# Designing a minibinder for a bacterial GyrI-like small molecule binding domain protein

Target sequence: METIVIKLNPELLENPDLDLRYTVPDRIEELSDKKIMDNGYDYLEGQNNPIGIWMKTESAEQNYQFIIDMLKKEMFLENDLSKSAEIYISKSDCDELENCKKVYPL

Starting binder: GISPEARKAAKLAIWAVFGQAMKGKKTPTKEEEIEAARQFLDGSTSEELEAKYKALTEEERQLAEEFIREEIERLQ

Predicted complex (target, then binder):
């Protein structure tokens, strides 16, 4: 399984609701028909208390654009996440963000 | 009613509670998150969280405590 991480900085959110830890991965899993599955969340290093929403999939390179497109079409708890989210990928079952490649925004 | 600004400030505060308590930790357990939330409610918090808490209005503090209690319930 490969890795996709969605990084959220609460200071950049219109509505910094911790339920995003659940609603974001749940919706992605639903819309992708479980091709992109929830793999938990972390409280990341860095200023302003960012979180990482970790997802697993068979091909991160083939699936991360689906997430970008979805964030541009839907609001999540009153947030336009396409404006503030960062997306990282890895070809491995990675659990360290520093070992992932940032693919959004470029 | 409660102002949108007060709600957002309270939400940022509770996000900071979890972020500061578990900064740099990978995949915290539900028990760890509940403990962080309870330490906040008991006033057993870091110096950084204490400063953020003291900067809130009384309304914002009450909202933050309400939200953190709701989070404990969700995590159980």
């Amino acid at each position: 399984m490969e890795t996709i991480v969605i990084k959220l900085n609460p200071e950049l959110l219109e509505n910094p609701d911790l339920d995003l830890r659940y609603t974001v991965p749940d919706r992605i899993e639903e819309l992708s028909d479980k091709k992109i599955m929830d793999n938990g969340y972390d409280y990341l290093e860095g200023q302003n208390n960012p979180i990482g929403i970790w997802m697993k999939t068979e091909s991160a390179e083939q699936n991360y654009q689906f997430i970008i497109d979805m964030l541009k079409k839907e609001m999540f708890l009153e947030n336009d996440l396409s404006k503030s989210a960062e997306i990282y990928i890895s070809k491995s079952d990675c659990d360290e963000l520093e070992n992932c490649k940032k693919v959004y925004p470029l | 009613g409660i102002s949108p600004e007060a709600r957002k400030a309270a939400k940022l505060a509770i996000w900071a509670v979890f972020g500061q308590a578990m900064k740099g930790k990978k995949t915290p357990t539900k028990e760890e998150e509940i403990e962080a939330a309870r330490q906040f409610l008991d006033g057993s918090t870091s110096e950084e969280l204490e400063a953020k808490y003291k900067a809130l209005t009384e309304e914002e503090r009450q909202l933050a405590e309400e939200f953190i209690r709701e989070e404990i319930e969700r995590l159980q």

The target site combines nonpolar residues (P10, L13, P16, L18, I51), a charged patch (D17, D19, R21) and a strand bearing Y41 and Y43. The binder meets it with helix 1, the following loop, and helices 2 and 4.

All structures and binding outcomes here come from computation, not experiment. Each design is built on the best so far, called the reference, and compared with it. Residues belong to the binder unless marked as the target's.

## K8->S, G24->S

Q: What do serines in helix 1 and the loop do?

A: The design ranks worse. Position 8 loses its hydrogen bond to the target's L13 backbone and most contact with target P16. Position 24 loses its backbone bond to target Y43. Either loss could matter.

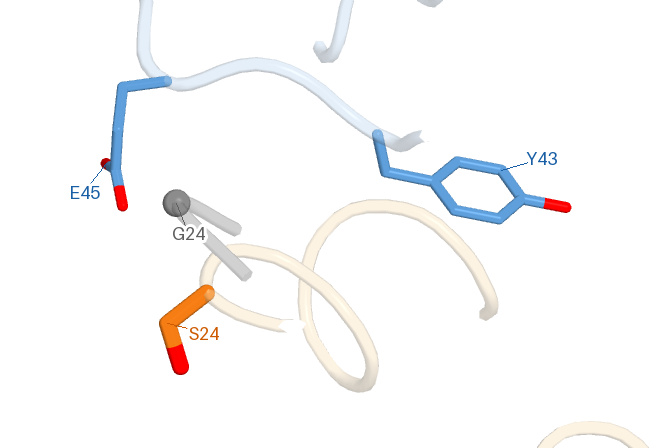
G24->S near target Y43 and E45, with the old side chain gray, the new orange and target residues blue. These views use one predicted model apiece and draw its polar contacts as dashes; the description keeps to bonds found in a majority of the models.

## K11->L, M22->A

Q: How do leucine and alanine fare in helix 1?

A: Predicted affinity is lower. L11 still rests against target P16 but cannot make lysine's hydrogen bond to target N15 or salt bridge to target D17. A22 keeps touching target Y43, while F18 no longer does.

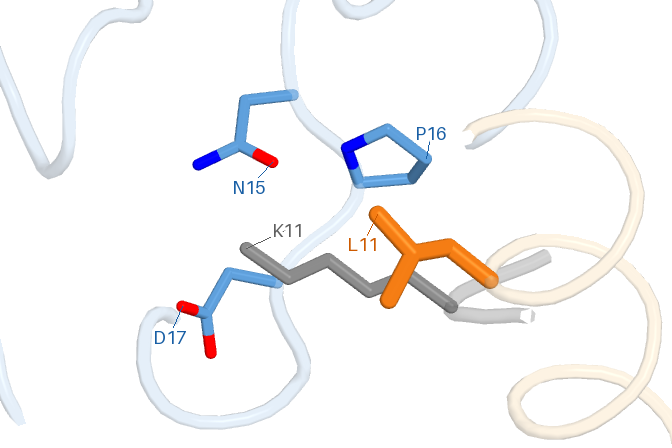
K11->L beside target N15, P16 and D17.

## E33->W, L75->T

Q: What follows from tryptophan in helix 2 and threonine in helix 4?

A: The calculation disfavors them. E33 pairs with target R21 and hydrogen-bonds to target Y41 and Y43, whereas tryptophan only grazes the arginine. That loss probably outweighs L75's faint contact with target Y22.

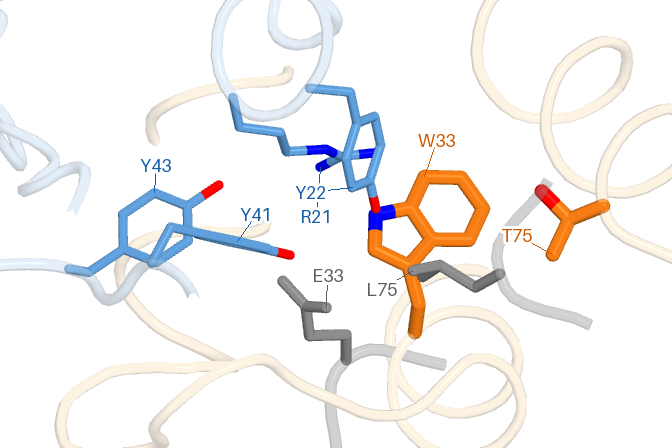
E33->W and L75->T with target R21, Y22, Y41 and Y43.

## K8->R, M22->L

Q: Do these conservative replacements change the ranking?

A: The design ranks better and becomes the reference. Arginine's branched head hydrogen-bonds to the backbone of target E11 as well as L13, a plausible source of the gain. L22 takes over methionine's contact with target Y43 and may also contribute.

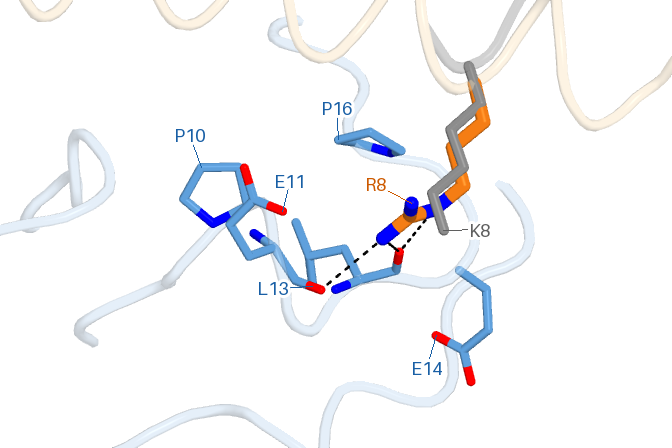
K8->R among target P10, E11, L13, E14 and P16.

## A16->D, K26->G, T27->N, E71->S

Q: What happens when the loop changes alongside helices 1 and 4?

A: Predicted affinity is far lower. D16 gains a hydrogen bond to target N49 as Q20 loses one. G26 gives up contacts with target W54 and D95, and S71 drops the salt bridge to target R21. G24's backbone bond to target Y43 also disappears.

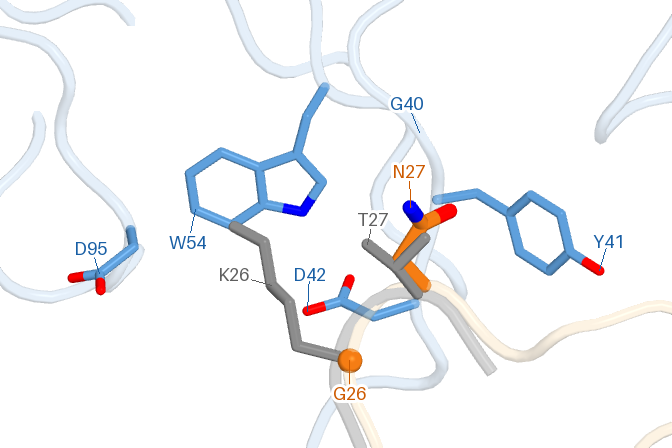
K26->G and T27N's surroundings: target Y41, D42, W54 and D95.

## K26->G, T27->N

Q: How does the loop pair fare alone?

A: It is favored by the calculation and joins the reference. The previous penalty therefore likely involves A16->D, E71->S or both. Contacts do not explain the gain: G26 again leaves target W54 and D95, and N27 trades a backbone bond with target Y41 for packing.

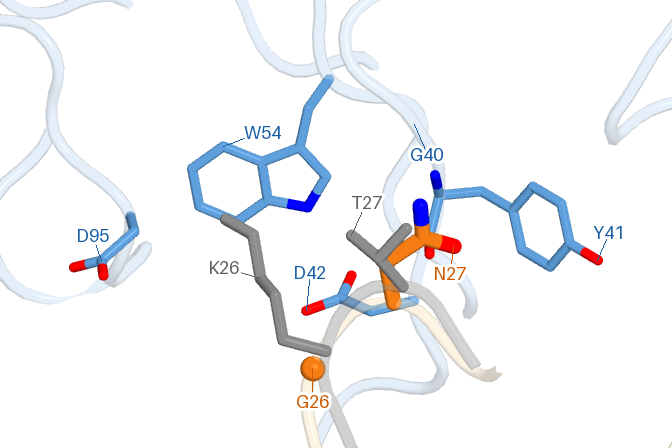
K26->G and T27->N near target Y41, D42, W54 and D95.

## I14->V, Q20->V, N27->H, F67->R

Q: Where do two valines, a histidine and an arginine leave the design?

A: Predicted affinity is higher, and all four carry forward. H27 lies against target G40 and Y41, hydrogen-bonding to the latter's backbone. R67 pairs with target D19, despite nearby target R21. These gains apparently outweigh looser contact with target L18 at position 14 and the loss of Q20's bond to target N49.

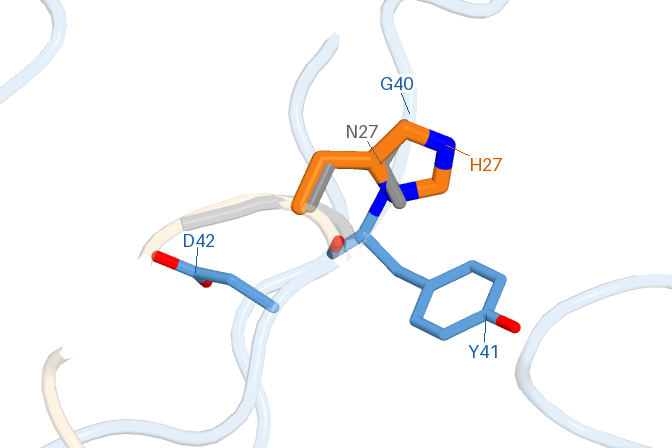
N27->H beside target G40, Y41 and D42.

## K11->D, L12->S, V14->I, R67->V

Q: What comes of this more negatively charged design?

A: It ranks worse. D11 loses the bond to target N15 and sits near target D17, probably repelling it. Small, polar S12 gives up most of leucine's packing against target P10, E11 and P16, and V67 cannot pair with target D19.

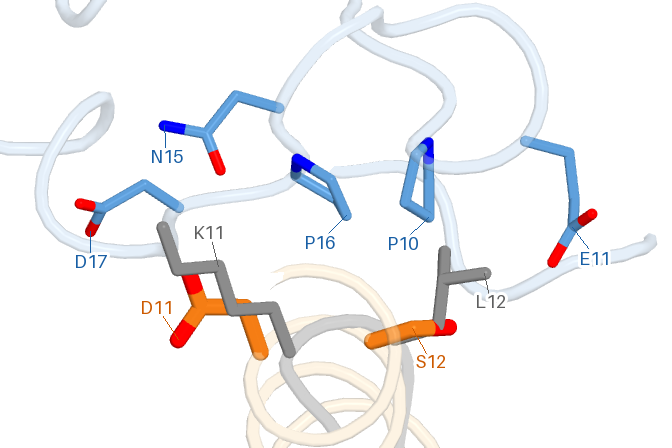
K11->D and L12->S with target P10, E11, N15, P16 and D17.

## K11->A, L12->K, P28->D, K52->D

Q: What if lysine shifts one position and two aspartates enter?

A: The set is disfavored by the calculation. K12 gains a salt bridge to target E11 but leaves target P10. A11 cannot bond to target N15, and D28 abandons proline's packing against target Y41 and Y43. The new charge pair seems insufficient compensation.

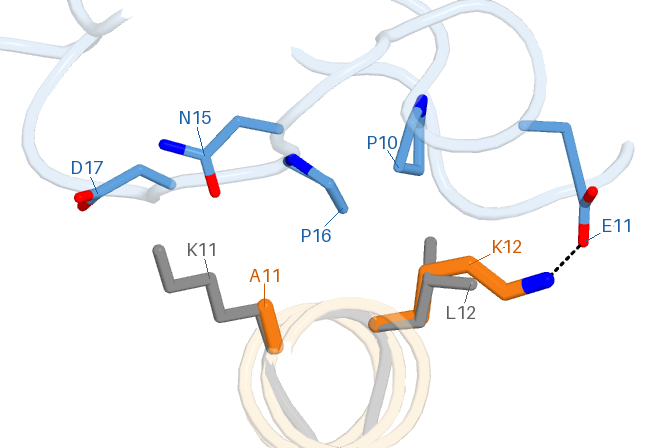
L12->K and K11->A with target P10, E11, N15, P16 and D17.

## V14->W, V20->S, G24->R, R67->N

Q: How does a design with more bulk at 14 and 24 compare?

A: It ranks far worse. W14 packs against target L18, and R24 reaches target E45 while keeping the backbone bond to target Y43. N67 loses the salt bridge to target D19, which may matter, though contacts hardly explain so large a drop.

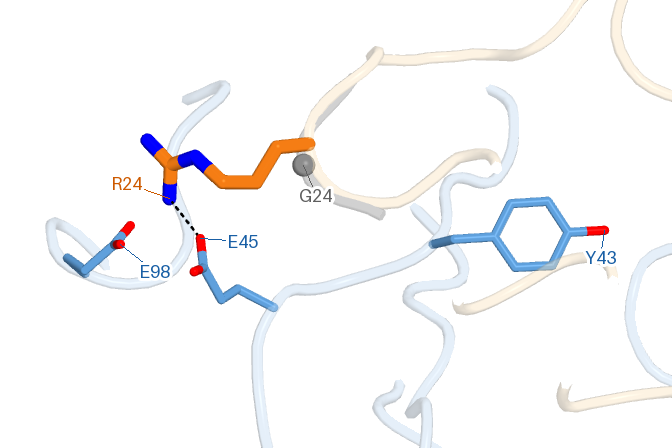
G24->R near target Y43, E45 and E98.

## K23->S, H27->P

Q: How do serine and proline suit the loop?

A: The ranking is about level, so the reference stays. P27 loses histidine's bond to the target's Y41 backbone, while S23 gains one to the target's L44 backbone, perhaps an even trade.

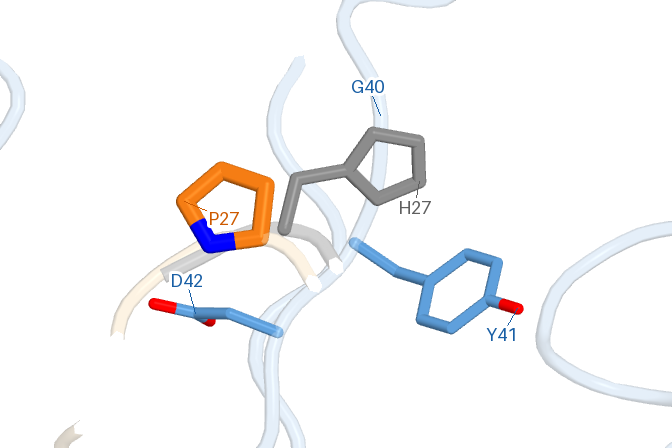
H27->P beside target G40, Y41 and D42.

## K11->L, A16->H, K23->R, H27->S

Q: What results from reworking helix 1 and the loop together?

A: Predicted affinity is essentially unchanged, and the reference stands. L11 loses the bond to target N15, possibly offset by new ones from H16 to target E11 and N49 and from R23 to target N49. S27 preserves the bond to target Y41.

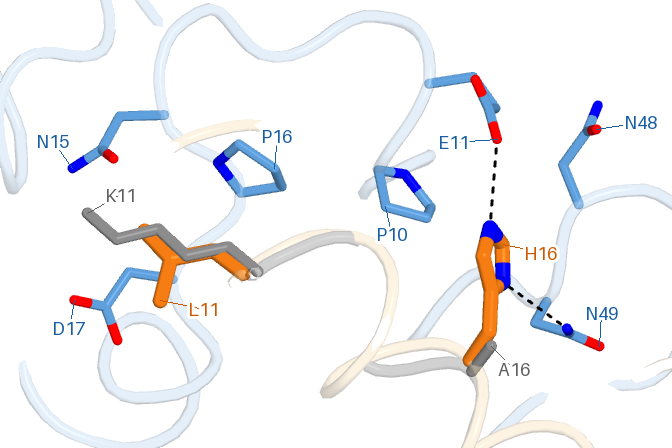
K11->L and A16->H with target E11, N15, P16, D17 and N49.

## L22->A, E33->K

Q: What does a smaller side chain plus a charge reversal do?

A: The calculation strongly disfavors the pair. Positive K33 cannot pair with target R21 and loses the hydrogen bonds to target Y41 and Y43. A22 still touches target Y43, but G24, H27 and P28 each lose a contact with the target's strand.

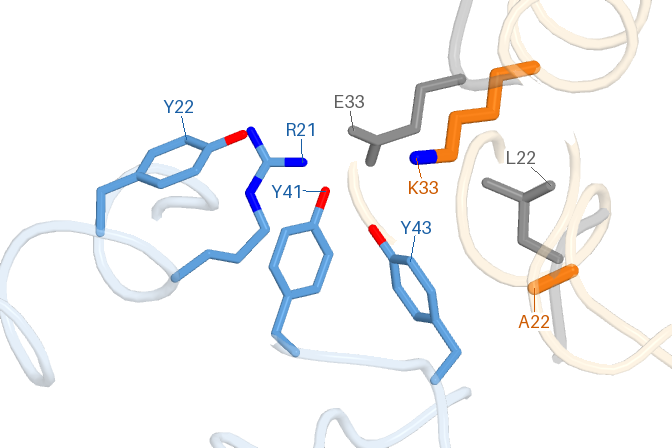
E33->K and L22->A with target R21, Y22, Y41 and Y43.

## F18->R, H27->K

Q: How do two added positive charges fare?

A: Predicted affinity is lower. R18 still packs against target L18 and Y43 but brings a potentially repulsive charge near target R21. K27 bonds to the backbone of target N39 instead of Y41, so either replacement could be responsible.

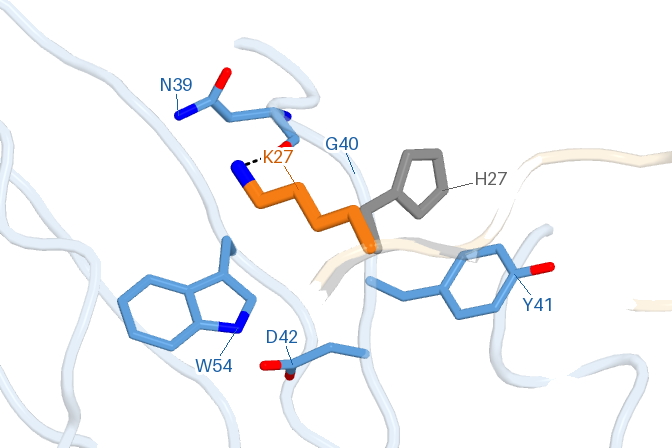
H27->K among target N39, G40, Y41, D42 and W54.

## A9->R, K11->F, L22->A, P28->F

Q: What do two phenylalanines bring, alongside arginine and alanine?

A: The design ranks far worse. R9 makes no lasting contact, F11 lacks the bond to target N15, and F28 leaves target Y41. G24 and H27 lose their bonds to the target's backbone, suggesting a poorly seated loop.

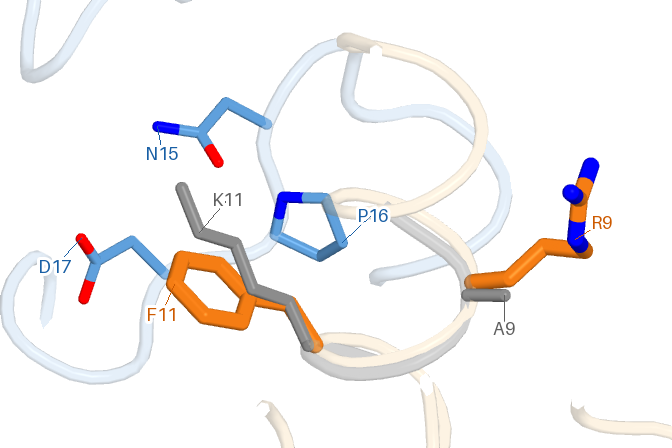
K11->F and A9->R with target N15, P16 and D17.

## L22->I, G24->V, H27->F, E33->Y

Q: How do branched and aromatic residues suit the target's strand?

A: Predicted affinity is far lower. I22 only brushes target Y43, and V24 and F27 lose the loop's bonds to the target's backbone. Neutral Y33 hydrogen-bonds to target R21 but forfeits the salt bridge and the bonds to target Y41 and Y43.

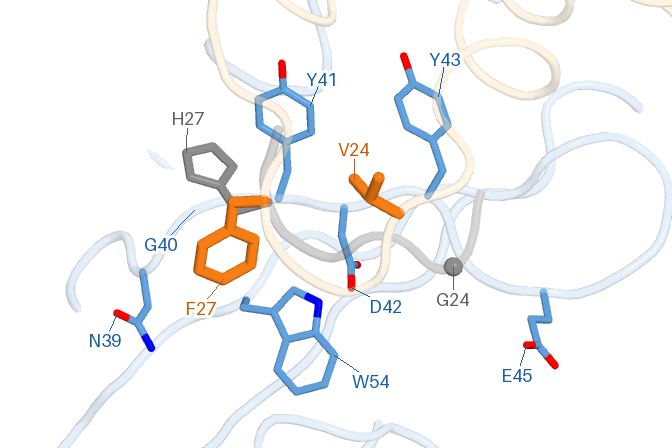
H27->F and G24->V with target N39, G40, Y41 and Y43.

## The resulting binder

The best design carries K8->R, I14->V, Q20->V, M22->L, K26->G, T27->H and F67->R. It ranks far better than the start, and its interface is predicted with confidence.

Final sequence: GISPEARRAAKLAVWAVFGVALKGKGHPTKEEEIEAARQFLDGSTSEELEAKYKALTEEERQLAEERIREEIERLQ

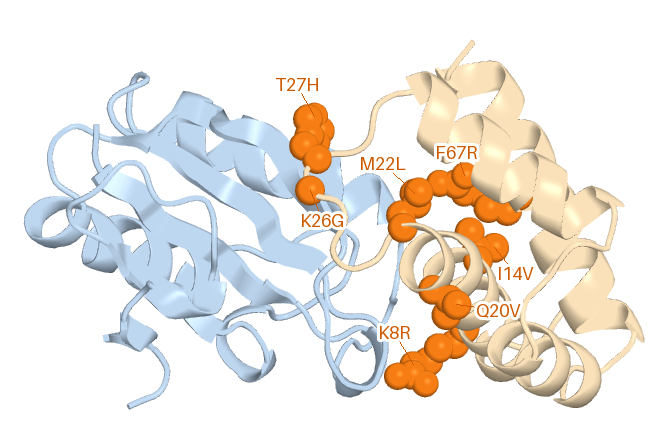
The final complex, with the target pale blue, the binder pale orange and side chains differing from the start as orange spheres.

## What this target wants

Replacements always come in groups, so these preferences are inferences.

On helix 1, the predictions favor arginine at 8 to bond with the target's backbone, and nonpolar L12, F18 and L22 over target P10, P16, L18 and Y43. W15 packs broadly but is never varied. Lysine suits 11, although leucine is tolerated alongside new hydrogen bonds elsewhere.

Along the target's strand, they favor G24, G26 with asparagine or histidine at 27, and P28; position 27 accepts some variety. At the charged patch, they favor glutamates at 33 and 71 facing target R21, and arginine at 67 joining the unvaried R74 at target D19.

Designs rank worse whenever they replace E33, G24, L12 or P28, shrink 22 to alanine, or remove R67. The predictions also argue against an acid at 11 beside target D17 and a positive charge at 18 beside target R21.